A protein surface that mixes greasy side chains, charges and exposed backbone asks a binder to do several jobs at once: cover the nonpolar parts, accommodate the charges, and replace the hydrogen bonds to water that it takes away. A site on a general secretion pathway GspH domain-containing protein from a Planctomycetaceae bacterium posed this problem, with a loop of mixed character lying beside strands that carried both aromatic and polar residues. The binder was a nanobody, numbered here sequentially along its chain rather than by an antibody scheme.

The target, possibly one domain of the full protein: MPVTGNQVTLNNQTIGVVVSFNCFWDGGKSSQSHRFDQGSQGTIDLQQCSPPPPNGAQVRLQVLMVGSVEPNLISAPFTYEPNSGGVCYLIAGRLNDGHLSGPNKC

The starting nanobody: QVQLVEYGGGSVQAGGYLRLSCVASGSSSFFYTMGWYRQAPGKERELVASIIIFGKINYADSVKGRFTISRDNAKNTVYLQMNSLKPEDTAVYYCAANDGFRGDFDYWGQGTQVTVSS

Predicted structure:
Amino acid sequence: MPVTGNQVTLNNQTIGVVVSFNCFWDGGKSSQSHRFDQGSQGTIDLQQCSPPPPNGAQVRLQVLMVGSVEPNLISAPFTYEPNSGGVCYLIAGRLNDGHLSGPNKC
Amino acid sequence: QVQLVEYGGGSVQAGGYLRLSCVASGSSSFFYTMGWYRQAPGKERELVASIIIFGKINYADSVKGRFTISRDNAKNTVYLQMNSLKPEDTAVYYCAANDGFRGDFDYWGQGTQVTVSS
């Protein structure tokens, strides 16, 4: 069952890792979020991007764990639709051993 | 603990075909690029084919028209259909993947032998 949304939240439940993320799709990407600590979350409003994703675009997150020597994490996709609400992801684990879960409707 | 495992290698006569697959496990992460490299004895490892998450494909000139790469993103799996095989295609074939951030391939399989006899 596809998950749709226009706003993306990443919940940082890592063990002491600072993270940031951006969103990307075929032909585009968002700016990078600010960095946020364990226990915090970051949010990107894709509808405010210039340009926003096309309707129906498959959007994924690229998540940076600050200080990691491992590749950035790439999420499963959600479908972009304007005015469709929030999509939530979670990152857990520790530096160099992170795990993403999602998408879920917030 | 990402692990790439190749399947489908073996021996065939020239003119034959083989289909390789590579399954990624051990991570919820996806890969921007997946691909196949090969290495014959005494030669450097060379790119055979690659495919990005959105479907753009690159082939080595030596296999273009004979080999087809595809991927199933939901299964974290990449395939290589090898038709019209030649003895020159004899090599160990390696699956590889990256996140697109650093440009290099970060994960490699252990390889599967393909032998094409005349």

All structures and effects on binding described here were computed by structure prediction, and none was measured. Each variant carried one replacement and was compared with the template, the best design up to that point.

In the starting model, the nanobody's CDR1 loop lay along the target's Leu73 to Ala76 and reached its Phe24. CDR2 met target residues Phe24 to Asp26 and Arg60, while CDR3 lay against the target's Val69, Pro71 and Asn72.

The first variant changed phenylalanine 30 to aspartate in CDR1. Phe30 had rested against the target's Ile74, Ser75 and Ala76, sharing a backbone-to-backbone hydrogen bond with Ile74. The variant ranked far worse, and the model could no longer place the nanobody with confidence. A short, charged side chain was probably a poor cover for this largely nonpolar stretch.

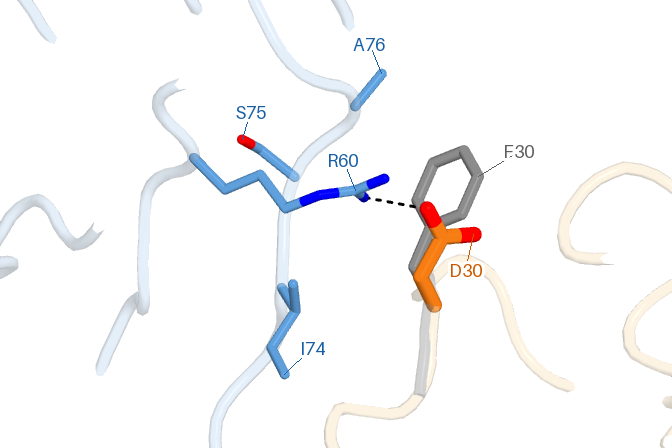
Phenylalanine 30 to aspartate, with the old side chain in gray, the new one in orange, and target residues Arg60, Ile74, Ser75 and Ala76 in blue. The close-ups each come from a single predicted structure, whose polar contacts are dashed; only those that persist from model to model count as bonds in the text.

Nearby, Tyr32 lay against the target's Phe24. Changing tyrosine 32 to phenylalanine gave a design that ranked far worse and had no dependable binding arrangement. Only a hydroxyl had been removed, and the contact with Phe24 did not explain why that mattered so much.

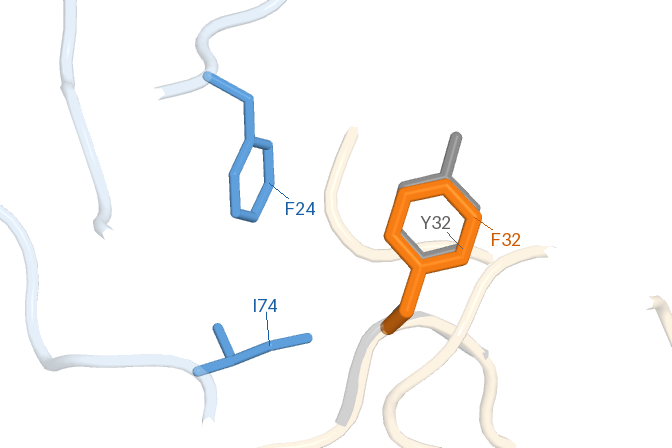
Tyrosine 32 to phenylalanine, laid onto the earlier design's pose beside target Phe24 and Ile74.

In CDR3 came aspartate 99 to glycine. Asp99 had pressed against the target's Pro71 and Asn72 and hydrogen-bonded to the Asn72 backbone. This variant ranked better and became the template. Gly99 only grazed Pro71, Asn72 and Ile74, so the gain was unlikely to come from its own contacts. Removing a charge near the target's acidic Glu70, or freeing CDR3 to settle differently, may have outweighed the lost bond.

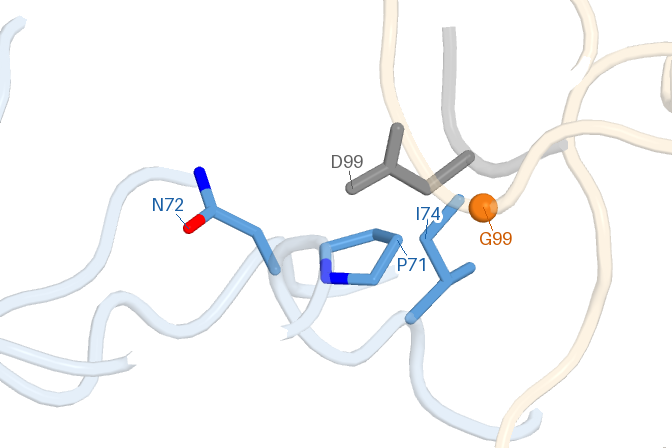
Aspartate 99 to glycine, with target Pro71, Asn72 and Ile74.

In the new template, the nanobody's Tyr107 hydrogen-bonded to target Glu70 and leaned on Pro71. With tyrosine 107 changed to histidine, the design ranked worse. His107 made no consistent contact, and neighboring Asp106 also left Pro71. The smaller ring probably could not cover the proline and reach the glutamate together.

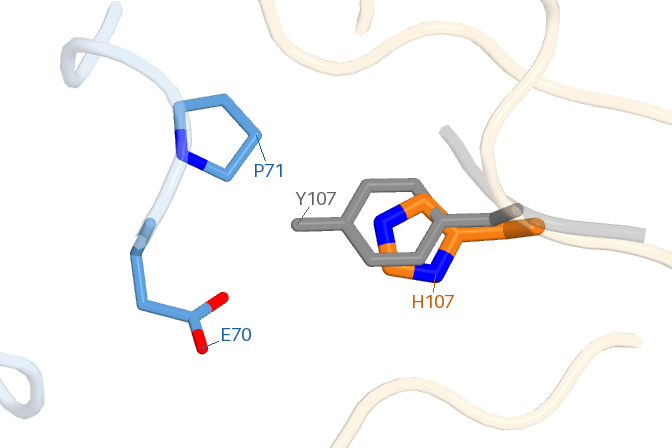
Tyrosine 107 to histidine, with target Glu70 and Pro71.

The next replacement was phenylalanine 54 to glutamate in CDR2, where the ring had lain across the target's Phe24, Trp25 and Asp26. The result ranked far worse, with no convincing placement on the target. Glutamate would have taken nonpolar cover from an aromatic patch and brought a negative charge toward Asp26, both plausible penalties.

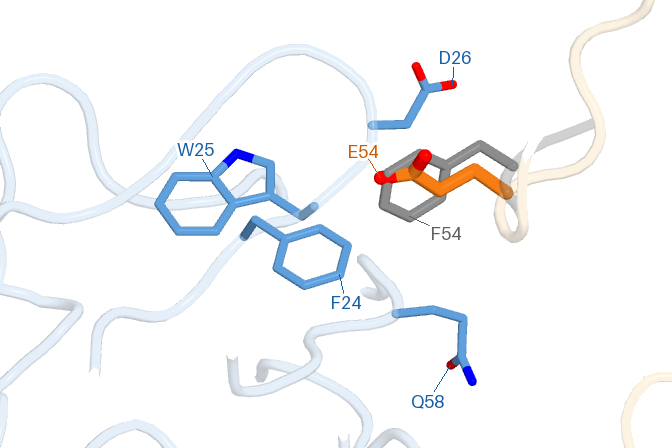
Phenylalanine 54 to glutamate, with target Phe24, Trp25, Asp26 and Gln58.

The template's Phe101, in CDR3, sat against the target's Phe24 and Gln62. Changing phenylalanine 101 to leucine left the ranking about the same. Leu101 touched the same residues and added a hydrogen bond from its backbone to Gln62, suggesting that an aromatic ring was unnecessary here. The template kept its phenylalanine.

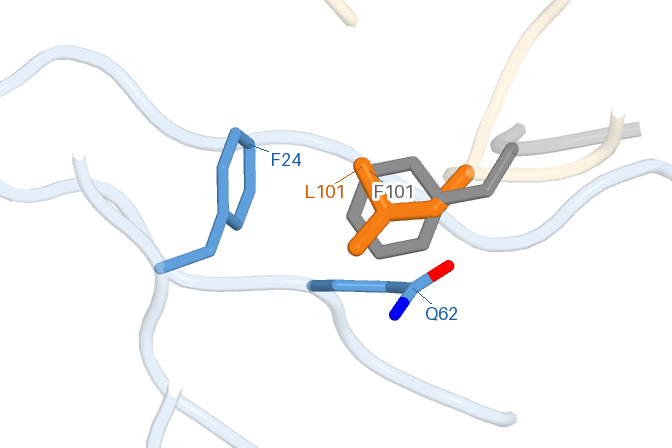
Phenylalanine 101 to leucine, with target Phe24 and Gln62.

Another variant changed phenylalanine 101 to isoleucine, setting a differently branched side chain where the ring had met Phe24 and Gln62. It ranked level with the template. Ile101 reproduced leucine's contacts, backbone bond included, so this spot seemed indifferent to the exact hydrophobic shape.

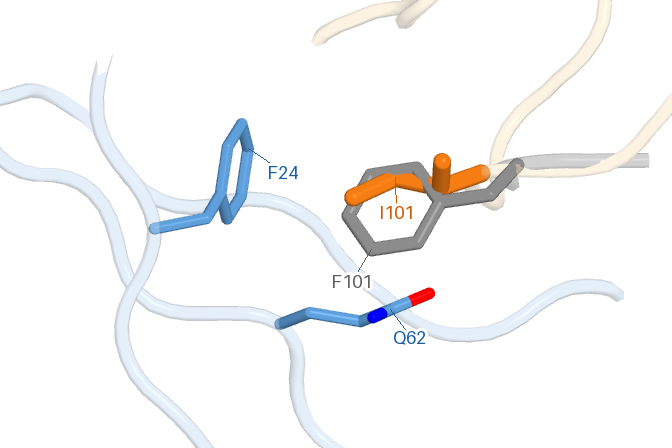
Phenylalanine 101 to isoleucine, with target Phe24 and Gln62.

Farther along CDR3, Asp106 rested on the target's Pro71. Replacing it, aspartate 106 to tryptophan, made little difference to the ranking, and the change was not kept. The large indole found no lasting contact, which suggested that the aspartate's contact had been worth little.

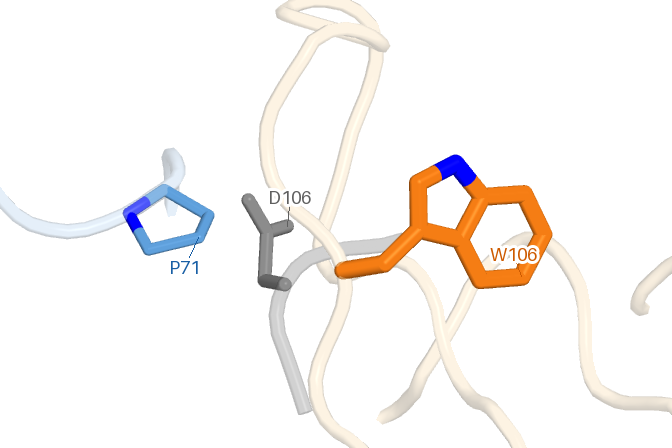
Aspartate 106 to tryptophan, with target Pro71.

Back in CDR1, Ser29 touched the target's Leu73 and hydrogen-bonded to the backbone of Ile74. The variant with serine 29 changed to isoleucine ranked far worse, and its position on the target became uncertain. Isoleucine has no polar group in its side chain and branches right next to the main chain, so it may have crowded a close approach between backbones.

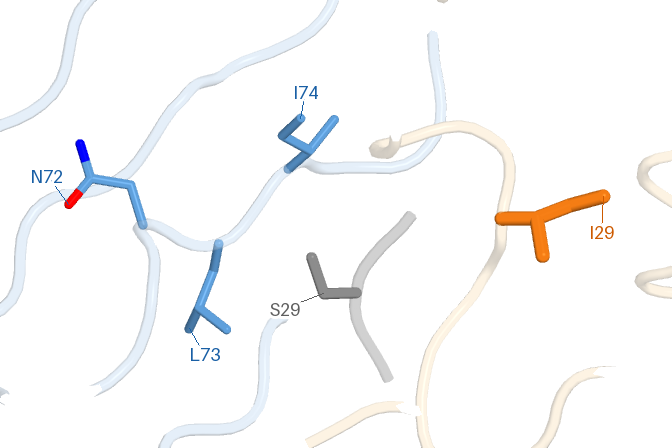
Serine 29 to isoleucine, laid onto the earlier design's pose beside target Asn72, Leu73 and Ile74.

The nanobody's Arg102 had hydrogen-bonded to the target's Val69 backbone in the starting design, but in the template it merely brushed Pro71. Changing arginine 102 to lysine produced a similar ranking and was not adopted. Lys102 brushed Pro71 just as lightly, as might be expected of a like-charged residue at the interface's edge.

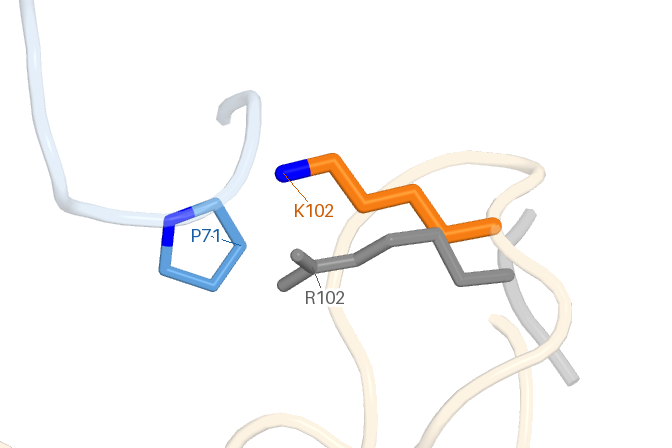
Arginine 102 to lysine, with target Pro71.

Then came serine 29 to arginine, again removing the residue that met target Leu73 and the Ile74 backbone. This design ranked about the same, and serine stayed. Arg29 hydrogen-bonded to the backbone of Pro71 instead, while the nanobody's Phe30 lost its backbone bond with Ile74. Size alone therefore could not explain isoleucine's result. A flexible side chain with a polar tip could apparently find a compensating partner.

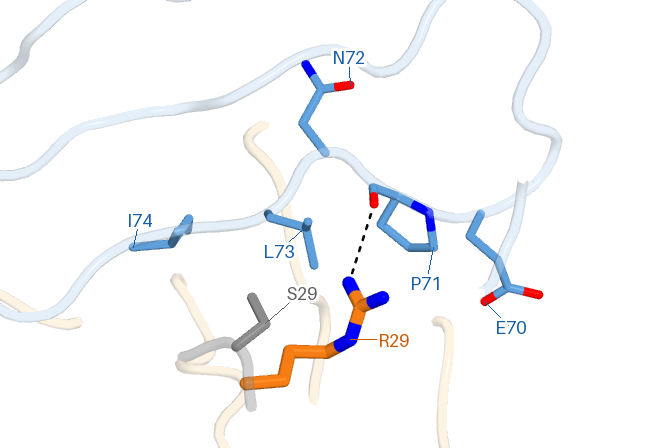
Serine 29 to arginine, with target Glu70, Pro71, Asn72, Leu73 and Ile74.

Phe31 in CDR1 had only a glancing contact with the target's Ile74. Changing phenylalanine 31 to proline made the design rank worse. Pro31 had no stable contact, although the nanobody's Ser28 now met target His99 and its Tyr32 met Ile74. Proline restricts the backbone and lacks an amide hydrogen, so it may have reshaped the loop in a way those new contacts could not repay.

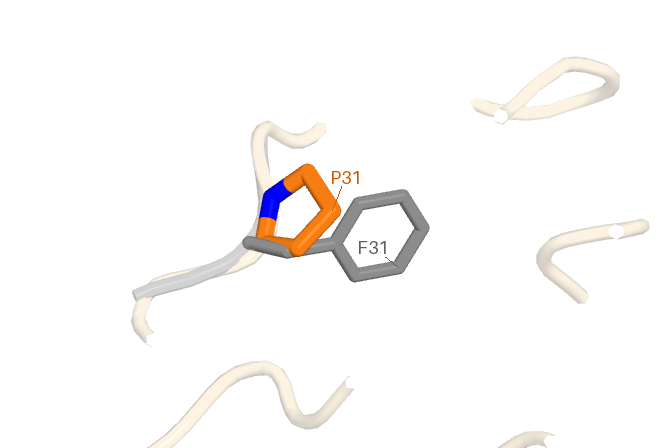
Phenylalanine 31 to proline, with no target residue close enough to be drawn.

A further variant changed phenylalanine 30 to leucine, keeping a hydrophobic residue where the ring had covered target Ile74, Ser75 and Ala76. It ranked far worse and yielded no trustworthy model of the complex. Since leucine and aspartate both fared badly, the position probably depended on the ring's broad, flat shape as well as its nonpolar character.

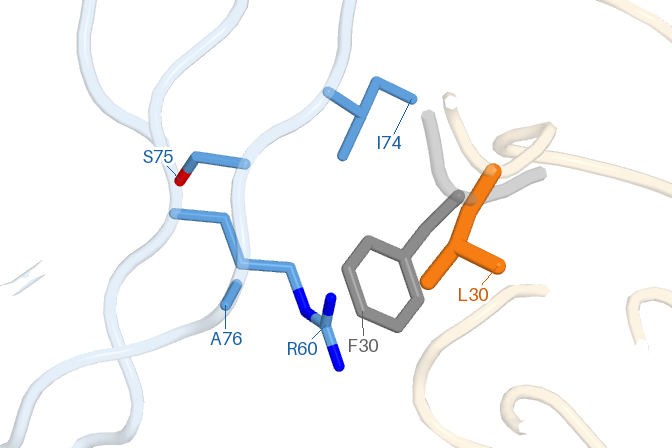
Phenylalanine 30 to leucine, with target Arg60, Ile74, Ser75 and Ala76.

Changing tyrosine 32 to valine removed both the hydroxyl and the ring that lay on the target's Phe24. The ranking was far worse, and the docking was unreliable. Valine was probably too short to reach Phe24, but phenylalanine had done badly with the ring intact. The whole tyrosine seemed to matter, perhaps partly in supporting the nanobody's own loops.

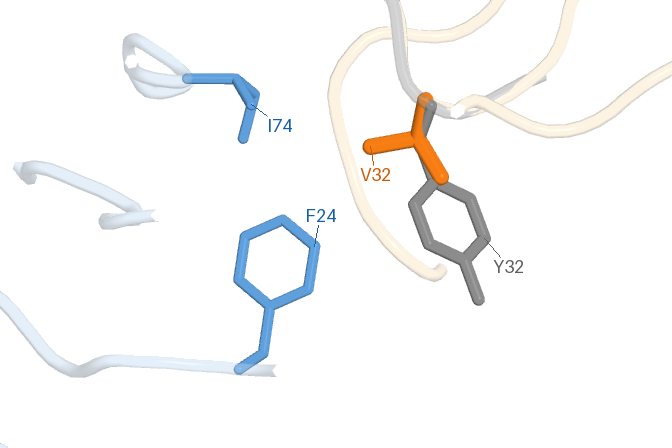
Tyrosine 32 to valine, with target Phe24 and Ile74.

Next, arginine 102 to asparagine took away the positive charge that had skimmed target Pro71. The ranking hardly moved, and the template stood. Asn102 had no regular partner, while the nanobody's Ser28 gained a hydrogen bond to the backbone of target Gly98. Neither length nor charge appeared important at position 102.

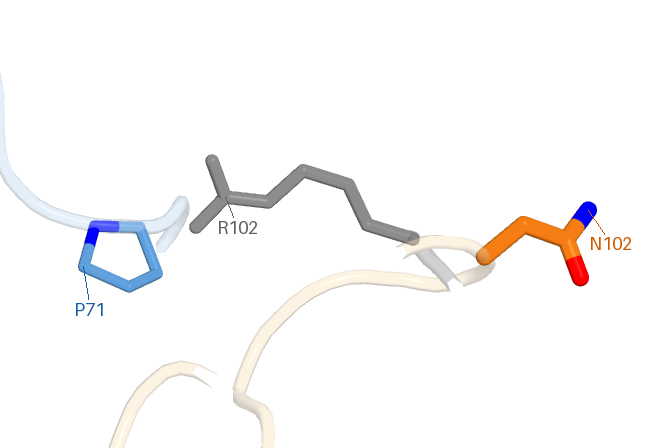
Arginine 102 to asparagine, with target Pro71.

In CDR2, Ile53 lay against the target's Arg60. The variant with isoleucine 53 changed to leucine ranked far worse, leaving the model unsure where the nanobody belonged. These residues are isomers, so the likely cause was shape. Isoleucine's branch near the backbone may have fitted against Arg60 or held its neighbor Phe54 in position.

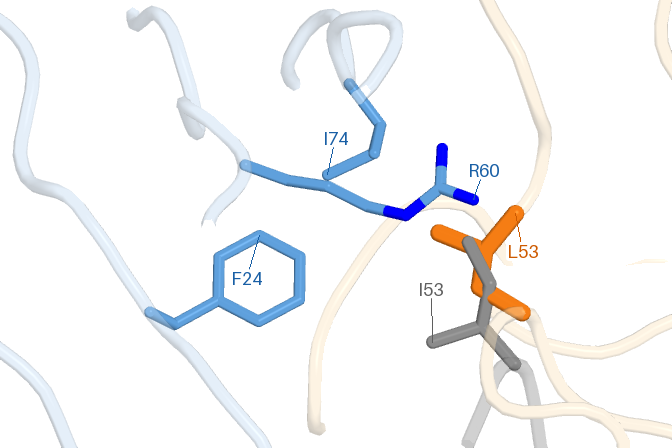
Isoleucine 53 to leucine, with target Phe24, Arg60 and Ile74.

With tyrosine 107 changed to asparagine, a small amide replaced the ring that spanned target Glu70 and Pro71. This ranked worse. Asn107 made no sustained contact and Asp106 again came off Pro71, although the nanobody's Ser28 picked up target His99. As with histidine, the ability to hydrogen-bond seemed of little use without tyrosine's reach.

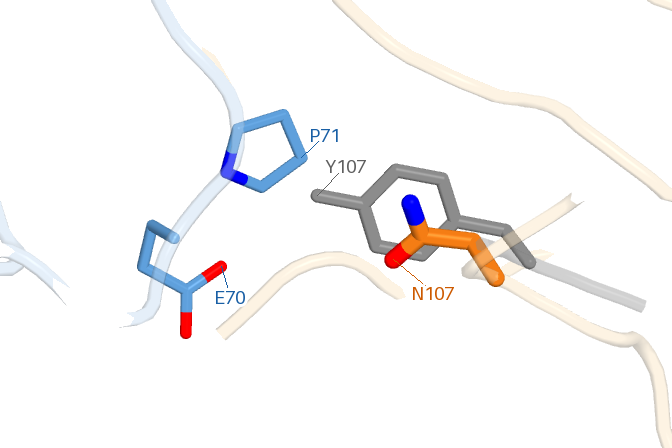
Tyrosine 107 to asparagine, with target Glu70 and Pro71.

Another replacement, phenylalanine 101 to asparagine, put a small polar residue in place of the ring that sat on target Phe24 and Gln62. The design ranked far better and became the template, retaining Gly99. Asn101 had switched partners, lying against Pro71 and Asn72 and hydrogen-bonding to the Asn72 backbone. The nanobody's Gly100 also gained a backbone-to-backbone bond with Asn72. Phenylalanine, leucine and isoleucine had all stayed by Phe24, whereas asparagine apparently let CDR3 pair with the target's loop, using a neutral group where charged Asp99 had once bonded.

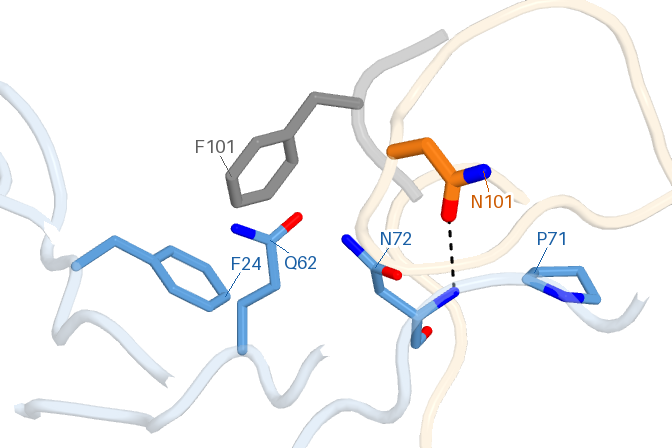
Phenylalanine 101 to asparagine, with target Phe24, Gln62, Pro71 and Asn72.

In this template, Tyr107 still bonded to the target's Glu70 and rested on Pro71. Changing tyrosine 107 to leucine gave a design that ranked worse. Leu107 held no steady contact, and the nanobody's Asn101 lost its packing against Pro71. A nonpolar substitute thus fell short as the polar ones had, suggesting that tyrosine's ring and hydroxyl worked together to secure this end of CDR3.

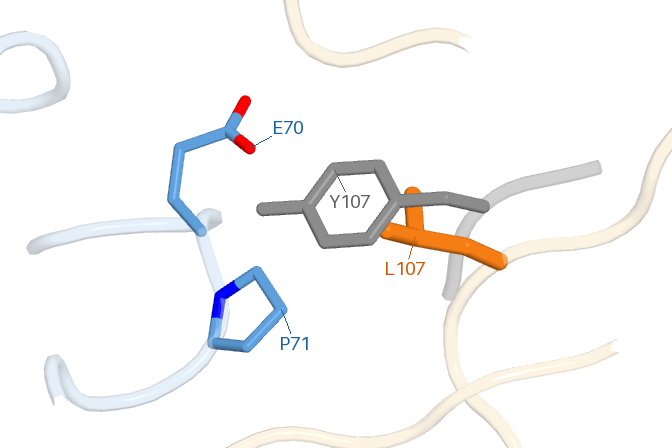
Tyrosine 107 to leucine, with target Glu70 and Pro71.

The best design overall carried two replacements, aspartate 99 to glycine and phenylalanine 101 to asparagine. It ranked far better than the start, and its interface was predicted with confidence. The original CDR1 and CDR2 contacts remained, and the nanobody's Ser28 also hydrogen-bonded to the backbone of target Leu100.

The final nanobody: QVQLVEYGGGSVQAGGYLRLSCVASGSSSFFYTMGWYRQAPGKERELVASIIIFGKINYADSVKGRFTISRDNAKNTVYLQMNSLKPEDTAVYYCAANGGNRGDFDYWGQGTQVTVSS

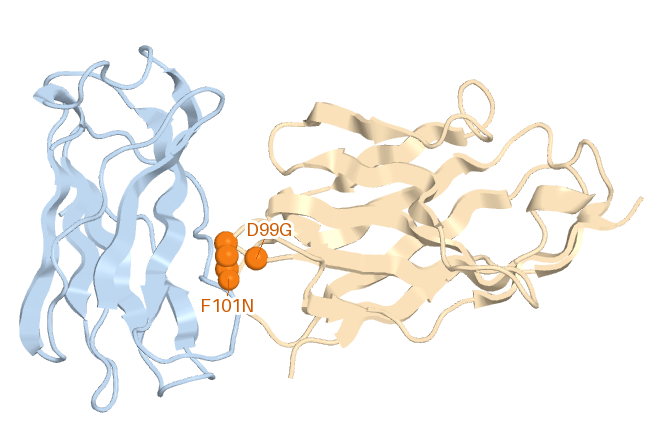
The final complex, with the target in pale blue, the nanobody in pale orange, and the side chains that differ from the start as orange spheres.

Against this target, the predictions favored closely fitted side chains in CDR1 and CDR2: Phe30 over the target's Ile74 to Ala76, Tyr32 on Phe24, Ile53 against Arg60, and Phe54 across Phe24 to Asp26. They argued against acidic residues at nanobody positions 30 and 54, and against even conservative replacements at 30, 32 and 53. Position 29 accepted serine or arginine, both able to hydrogen-bond to the target's backbone, but not isoleucine. Proline at 31 was also disfavored.

In CDR3, the predictions favored small, neutral residues along the target's Pro71 and Asn72: glycine rather than aspartate at 99, and asparagine rather than a hydrophobic residue at 101, with Gly100 pairing backbone to backbone. Position 107 did best with tyrosine, which could both cover Pro71 and reach Glu70, while 102 and 106 tolerated the changes tried. Overall, the models favored keeping the fitted aromatic and branched side chains in place and giving the target's exposed loop backbone uncharged hydrogen-bonding partners.